Student: A tryptophan sits on a helix in the binding site of this tetratricopeptide repeat protein from Salmonella enterica. What does a nanobody need to bind around it?

The target sequence is: NILGYFYLNGKRGIKRDLQKGVQWYELAAAQGNADALINLGEIYYSGTQAPLDYARAFEFFDRAAKMGKSRALNYLAWMYTNGQFVDTDCRKAAELFAQGRTSFADDPHFQVTCEKDRQARAEAVAMREK

The starting nanobody is: QVQLVESGGGSVQAGGSLRLSCAASGSTFSINAMGWFRQAPGKEREGVAALITDTDATYYADSVKGRFTVSLDNAKNTVYLQMNSLKPEDTALYYCAADLNKAPYFYLGLLARYWGQGTQVTVSA

Predicted complex (target, then binder):
């Protein structure tokens, strides 16, 4: 029940409560609680309870994804789509969406972003070959 | 820092329309998405609509699809919410939010970094 402590403790004392919340979630994660990892990732991905930190978010989501959590796989897929901490990699994003069993083919942001990335890579290759 | 100022709220009869505006100012270069949330008395705040600024992708809660339209004026850093066919259950305090992450399910259910003070929408039966 360590997971509930962080959510219940969001009233005040934010700086001190954040450190304690992170410590409790890390303990839960060490005992195999992948939901605690997702919660940690979300804290750093959203930037609302702590300064935004995509590197930390990615690390926590990657750990949870390795434990088979589809929510974490979907977060990683969107990070690869958006180029957050990692370079945009639409093939990797598609693989992660498939593992997470989430439809991505008709999402308008994914479609536009991945077409822009394909075009930018083609232009970069063309410029180097001149 | 980003500041958000909402306008356009008010009272309207069921079936009517309102248009909300939210102007963003300050360090707006880093805004990746903007959206609208609402909170009725005694209920949790919920996402209504969102727009991703670089792709113009739009997302809507199921309860407002077909009735509400979100749009962006990039030149003015202003997001709009056109609300048509209003129902009494749309009554709520409507908040503008900015710097939402680009993950779609994230935009409708997660906290944004910057928030306006809210504008009241009241729909009479």

Tutor: That is target Trp78, which meets the binder's CDR3 loop, while CDR2 gathers around target His109. Every structure and binding effect here comes from computed models, with nothing measured. Numbering runs sequentially along each chain, without an antibody scheme. Each variant is compared with the parent, the best design so far.

Student: Does p.Lys102Gly in CDR3 hurt or help binding?

Tutor: It hurts predicted binding badly. The lysine rests against target Asn82 and His109; with glycine, no reliable complex emerges. Lost packing or a floppier loop could be responsible.

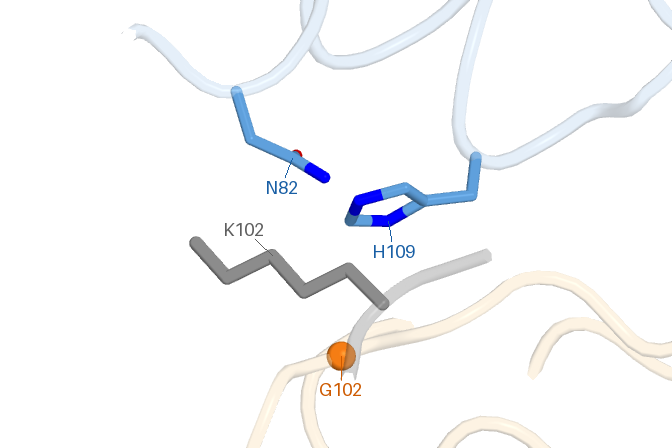
Mutation p.Lys102Gly, with the old side chain gray, the new residue orange, and target Asn82 and His109 blue. Each close-up shows one of several predicted models, with close polar atoms joined by dashes; some don't hold up in repeat predictions, and the text doesn't count them.

Student: Is p.Leu110Ala in CDR3 an improvement?

Tutor: No, a predicted regression. Leucine grazes target Tyr75, while the shorter alanine keeps no lasting contact, so that light touch may count.

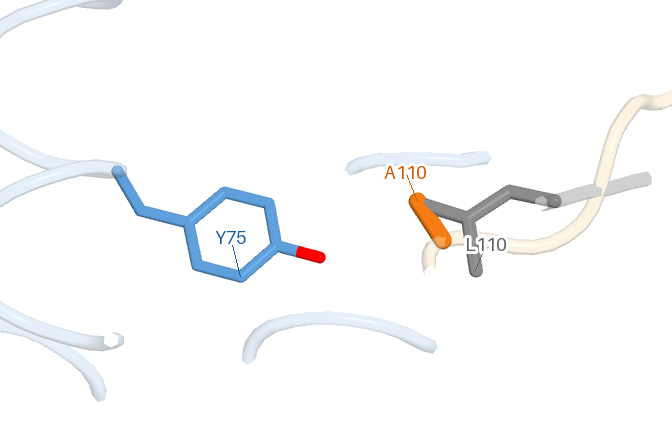
Mutation p.Leu110Ala beside target Tyr75.

Student: Would p.Thr55Ser, p.Tyr59Trp, p.Asn101Ser and p.Leu111Ile together disrupt binding?

Tutor: Yes, severely in the model, leaving the pose uncertain. Three hydrogen-bonding residues change: Thr55 bonds to target His109, Tyr59 to target Asp107, and Asn101 to target Tyr54, Gln84 and the Tyr45 backbone. No single mutation can be blamed.

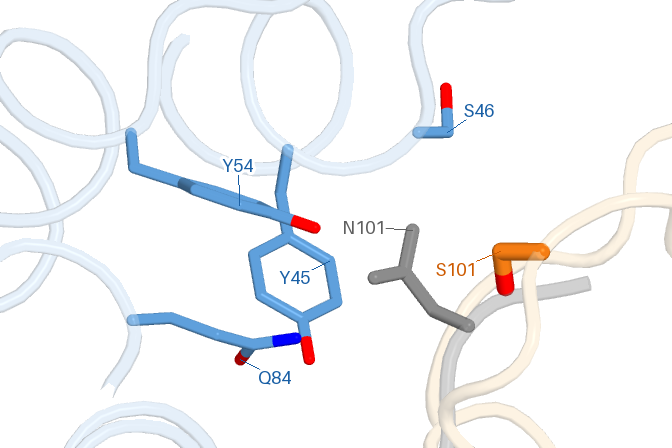
Mutation p.Asn101Ser among target Tyr45, Tyr54 and Gln84.

Student: What does p.Asp54Gln in CDR2 do to affinity?

Tutor: It reduces predicted affinity and leaves the placement unclear. Aspartate only brushes target His109 and Lys116, but its negative charge may complement that lysine as neutral glutamine cannot.

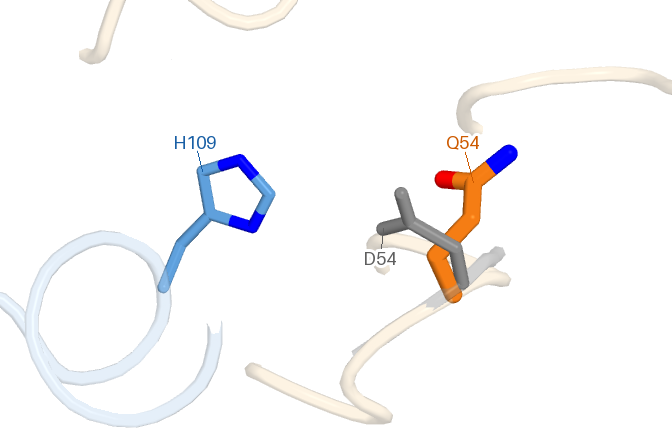
Mutation p.Asp54Gln near target His109.

Student: Do p.Thr55Asp, p.Tyr59Phe, p.Pro104Met and p.Tyr105Trp hurt or help?

Tutor: They hurt greatly, with no dependable pose predicted. Phenylalanine lacks tyrosine's hydroxyl for bonding to target Asp107, and flexible methionine replaces a rigid proline lying against target Trp78. Either might contribute.

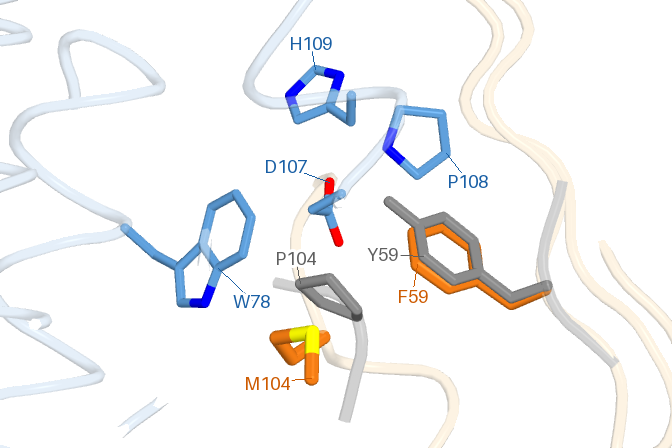
Mutations p.Tyr59Phe and p.Pro104Met overlaid on the parent's pose, with target Trp78 and Asp107.

Student: Does combining p.Ile52Tyr, p.Tyr59Arg, p.Ala103Ser and p.Tyr105His improve binding?

Tutor: No, a large computed regression. In the parent, Ile52 contacts target His109 and Ala103 contacts target Trp78; both become more polar. Arginine could in principle pair with target Asp107, but no trustworthy structure supports that.

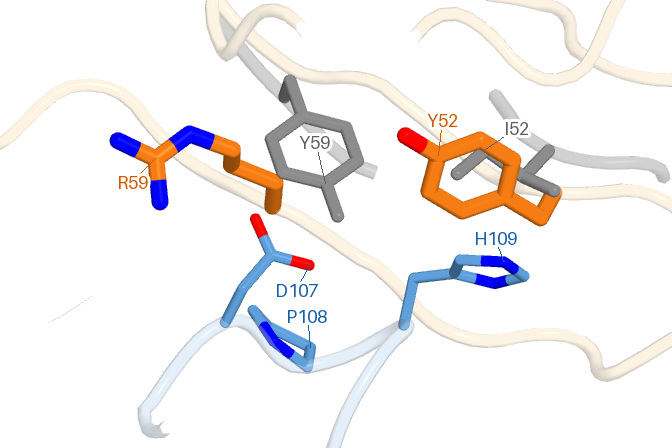
Mutations p.Tyr59Arg and p.Ile52Tyr by target Asp107, Pro108 and His109.

Student: Would p.Asp54Glu, p.Thr55Pro, p.Asn101Leu and p.Leu110Tyr disrupt binding?

Tutor: Yes, heavy disruption is predicted, without a settled pose. Proline and leucine side chains cannot make the hydrogen bonds of binder Thr55 and Asn101, which may be part of the cause.

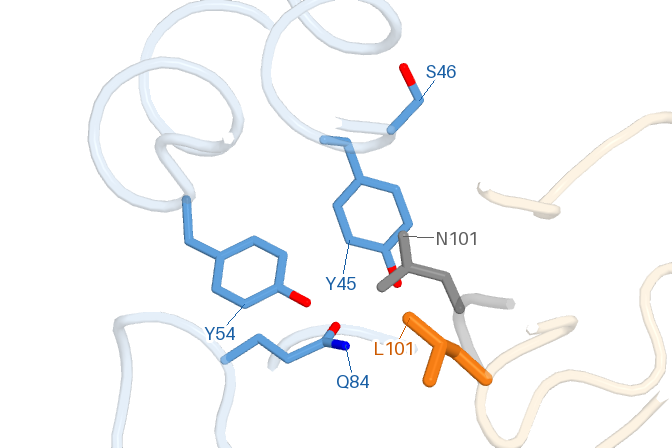
Mutation p.Asn101Leu among target Tyr45, Tyr54 and Gln84.

Student: What does p.Tyr59Asn alone do to affinity?

Tutor: It sharply reduces expected affinity, and the docking becomes doubtful. This CDR2 tyrosine both lies against target Asp107 and hydrogen-bonds to it. Asparagine is polar too, but probably too short to do both jobs.

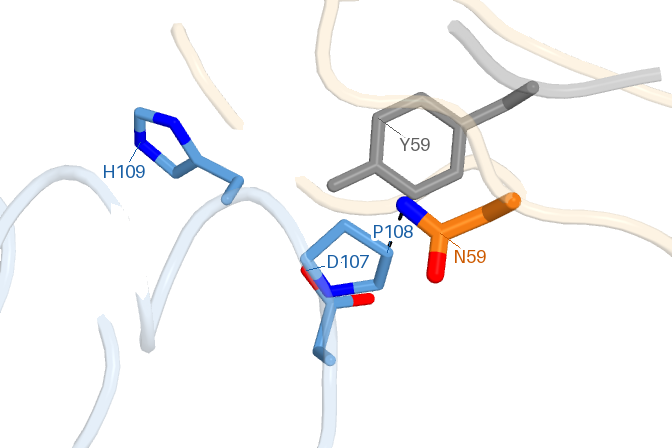
Mutation p.Tyr59Asn by target Asp107, Pro108 and His109.

Student: Tell me whether p.Thr55Phe, p.Tyr59Ile, p.Ala103Arg and p.Ala112Arg hurt or help.

Tutor: They hurt severely, and no convincing complex is modelled. CDR2 loses two hydroxyls, while long, charged arginines replace alanines near target Trp78 and Thr48. Lost bonds and crowding are both plausible.

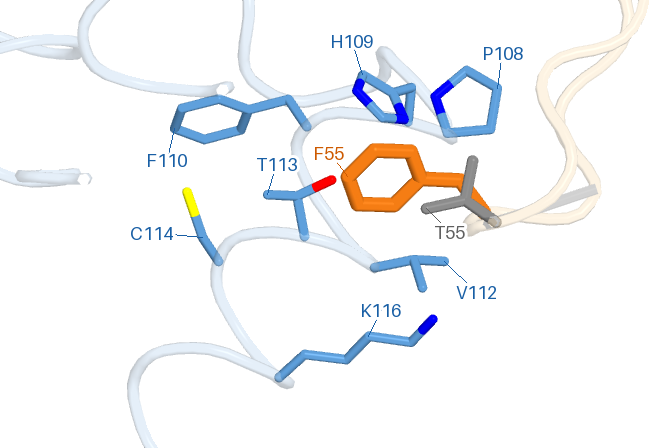
Mutation p.Thr55Phe overlaid on the parent's pose, near target His109 and Val112.

Student: Is p.Lys102His an improvement?

Tutor: No, a steep predicted regression, with the pose unresolved. Histidine's shorter, mostly neutral side chain apparently cannot replace lysine against target Asn82 and His109.

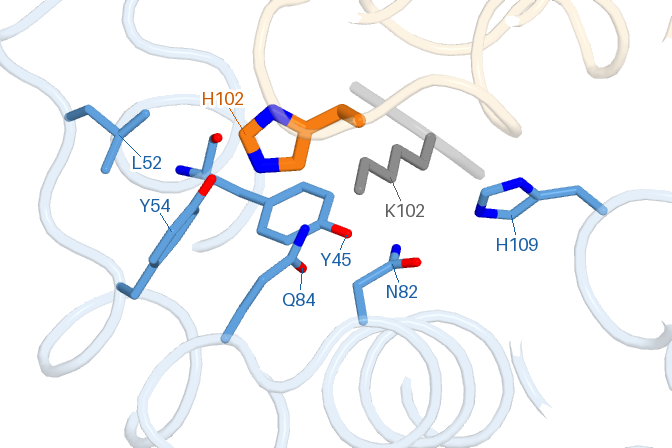
Mutation p.Lys102His with target Asn82, Gln84 and His109.

Student: Would p.Lys102Ser disrupt binding?

Tutor: Yes, strongly, with no secure placement predicted. Since serine and histidine fail too, glycine's flexibility is not the whole story. Lysine's reach toward target Asn82 and His109, or its charge, seems important.

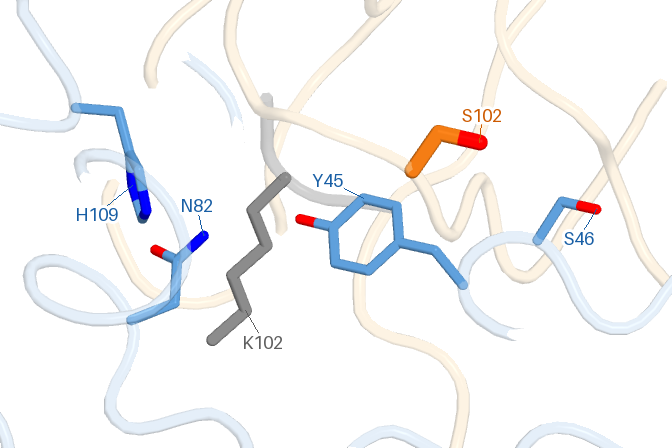
Mutation p.Lys102Ser overlaid on the parent's pose, with target Asn82 and His109.

Student: What does p.Arg113Phe in CDR3 do to affinity?

Tutor: It greatly reduces computed affinity, and no clear pose remains. Arginine only skims target Ser46, Gly47, Thr48 and Leu52, so the contacts do not explain so large a loss.

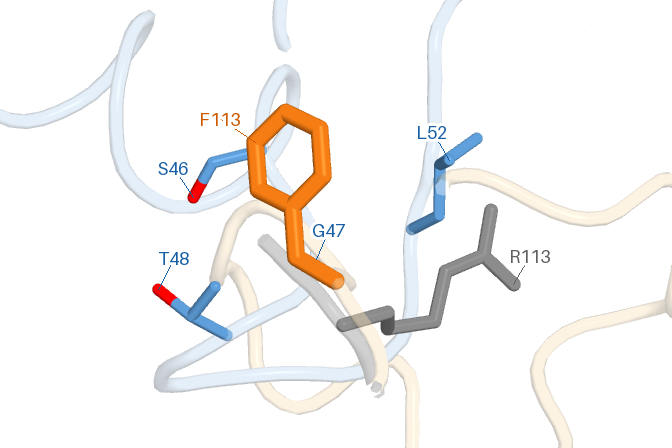
Mutation p.Arg113Phe overlaid on the parent's pose, beside target Ser46, Gly47, Thr48 and Leu52.

Student: Do p.Lys102Gly, p.Tyr105Ile, p.Leu110Gly and p.Ala112Val hurt or help?

Tutor: They hurt badly in the prediction, which cannot place the binder reliably. Losing the lysine against target Asn82 and His109 is very costly alone, so it could mask whatever the others do.

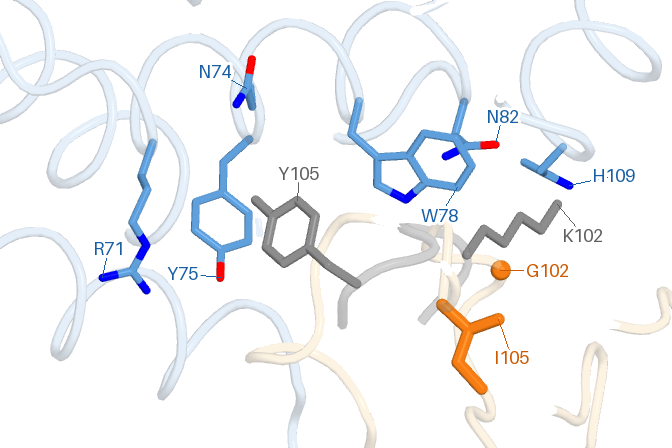
Mutations p.Lys102Gly and p.Tyr105Ile with target Trp78, Asn82 and His109.

Student: Does p.Asn101Val improve binding?

Tutor: No, a modelled regression, with uncertain docking. Valine is similar in size but lacks the amide, suggesting that the hydrogen bonds to target Tyr45, Tyr54 and Gln84 matter.

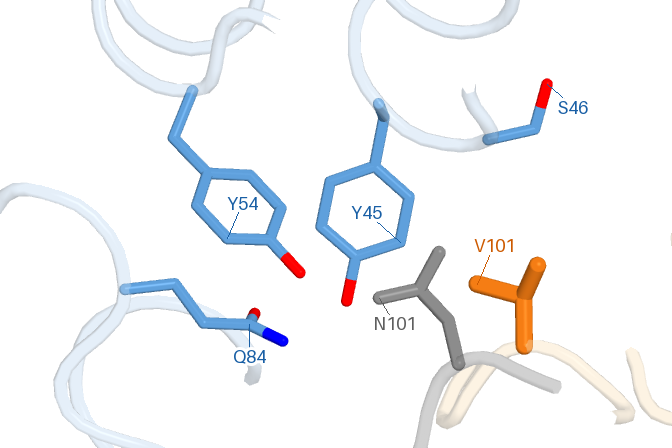
Mutation p.Asn101Val among target Tyr45, Tyr54 and Gln84.

Student: Would p.Thr55Tyr disrupt binding?

Tutor: Yes, severe disruption is expected, and the pose is indeterminate. Threonine nestles against target His109 and Val112, bonding to the histidine. Tyrosine keeps a hydroxyl, but on a ring probably too large for that spot.

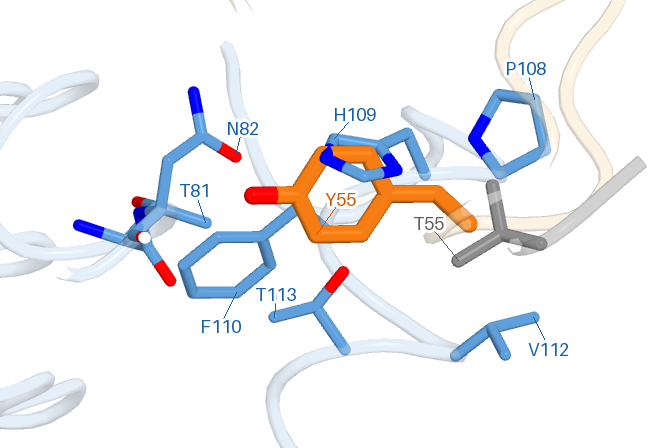
Mutation p.Thr55Tyr overlaid on the parent's pose, near target His109 and Val112.

Student: What do p.Ala103Val, p.Tyr105Ile, p.Leu110Ala and p.Ala112Val, all in CDR3, do to affinity?

Tutor: They raise predicted affinity greatly, and this variant replaces the starting design as parent. Val103 keeps alanine's contact with target Trp78 and adds target Tyr45, setting a larger nonpolar group against two aromatic residues. Ile105, like the tyrosine before it, has no lasting contact; Ala110 loses the touch on target Tyr75; and Val112 still just grazes target Thr48.

Meanwhile, the binder's unchanged Tyr107 gains packing against target Trp78 and backbone hydrogen bonds with target Arg71 and Tyr75, so the loop may settle differently. Credit belongs to the combination, which includes p.Leu110Ala, unfavorable on its own.

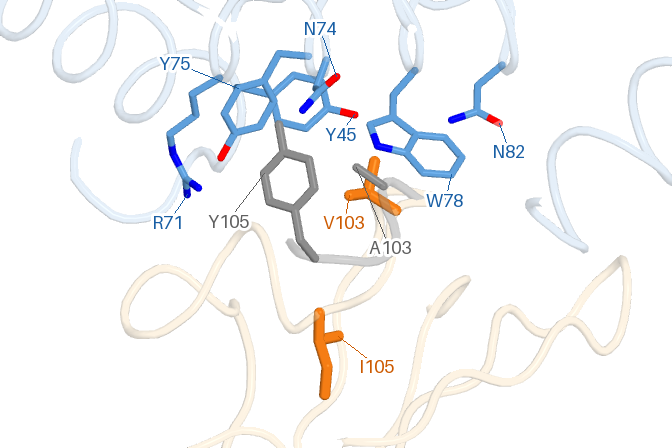
Mutations p.Ala103Val and p.Tyr105Ile with target Tyr45, Arg71, Tyr75 and Trp78.

Student: Does p.Leu111Arg in CDR3 hurt or help?

Tutor: It helps predicted binding and joins the parent. Leucine merely leans on target Glu42, whereas arginine forms a salt bridge with it. Arginine also hydrogen-bonds to target Asn39 and Gln49, makes a backbone hydrogen bond with Thr48, and lies against Ile43 and Ser46. A long, positive side chain seems to suit this polar patch. Binder Tyr107 also gains a hydrogen bond to target Asn74.

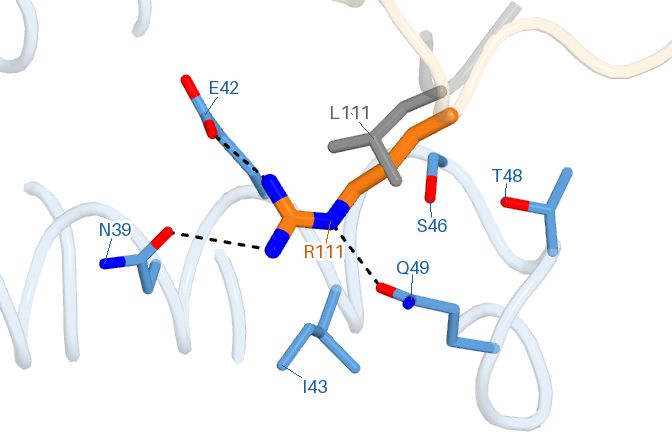
Mutation p.Leu111Arg among target Asn39, Glu42, Thr48 and Gln49.

Student: Is the variant with p.Asn101Arg, p.Val103Thr, p.Pro104Phe and p.Tyr107Gly an improvement?

Tutor: No, a large predicted regression without a credible pose, so the parent stays. Asn101's amide goes, and three binder residues touching target Trp78 change at once, Tyr107 losing its whole ring. Their separate costs are unknown.

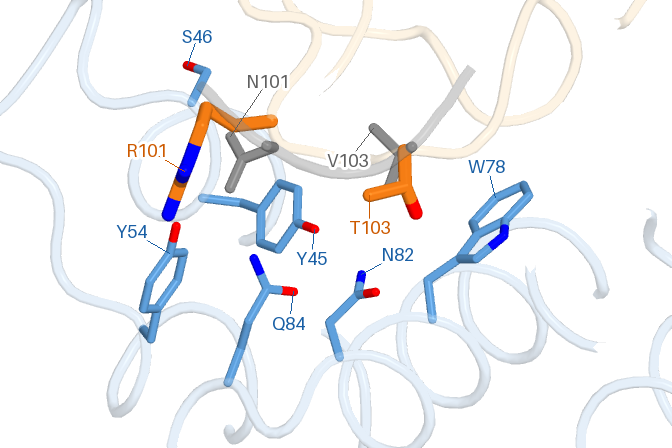
Mutations p.Asn101Arg and p.Val103Thr overlaid on the parent's pose, with target Tyr45, Tyr54, Trp78 and Gln84.

Student: Which design comes out best overall?

Tutor: The one carrying p.Ala103Val, p.Tyr105Ile, p.Leu110Ala, p.Leu111Arg and p.Ala112Val. It is predicted to bind far better than the start, though confidence in its interface is moderate.

Its sequence is: QVQLVESGGGSVQAGGSLRLSCAASGSTFSINAMGWFRQAPGKEREGVAALITDTDATYYADSVKGRFTVSLDNAKNTVYLQMNSLKPEDTALYYCAADLNKVPIFYLGARVRYWGQGTQVTVSA

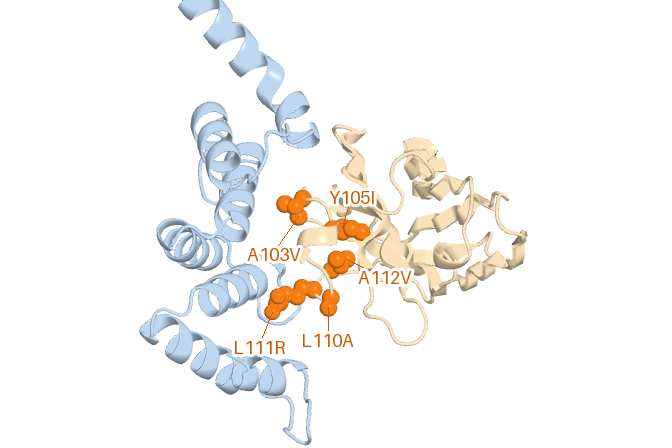
The whole final complex, with the target pale blue, the binder pale orange, and side chains that differ from the start as orange spheres.

Student: So what does this target want from a binder?

Tutor: The predictions favor nonpolar and aromatic packing around target Trp78 and Tyr45, supplied by binder Val103, Pro104, Tyr107 and Leu108. Around that core, they favor specific polar partners: an amide at binder position 101, lysine at 102, arginine at 111 for target Glu42, and arginine at 113, which in the final model bonds to the backbone of target Ser46 and Gly47. In CDR2, they favor aspartate at 54, compact threonine at 55 for target His109, and tyrosine at 59 for target Asp107.

They argue against shortening binder Lys102 or Tyr59, putting a ring at 55 or 113, or making 101 nonpolar.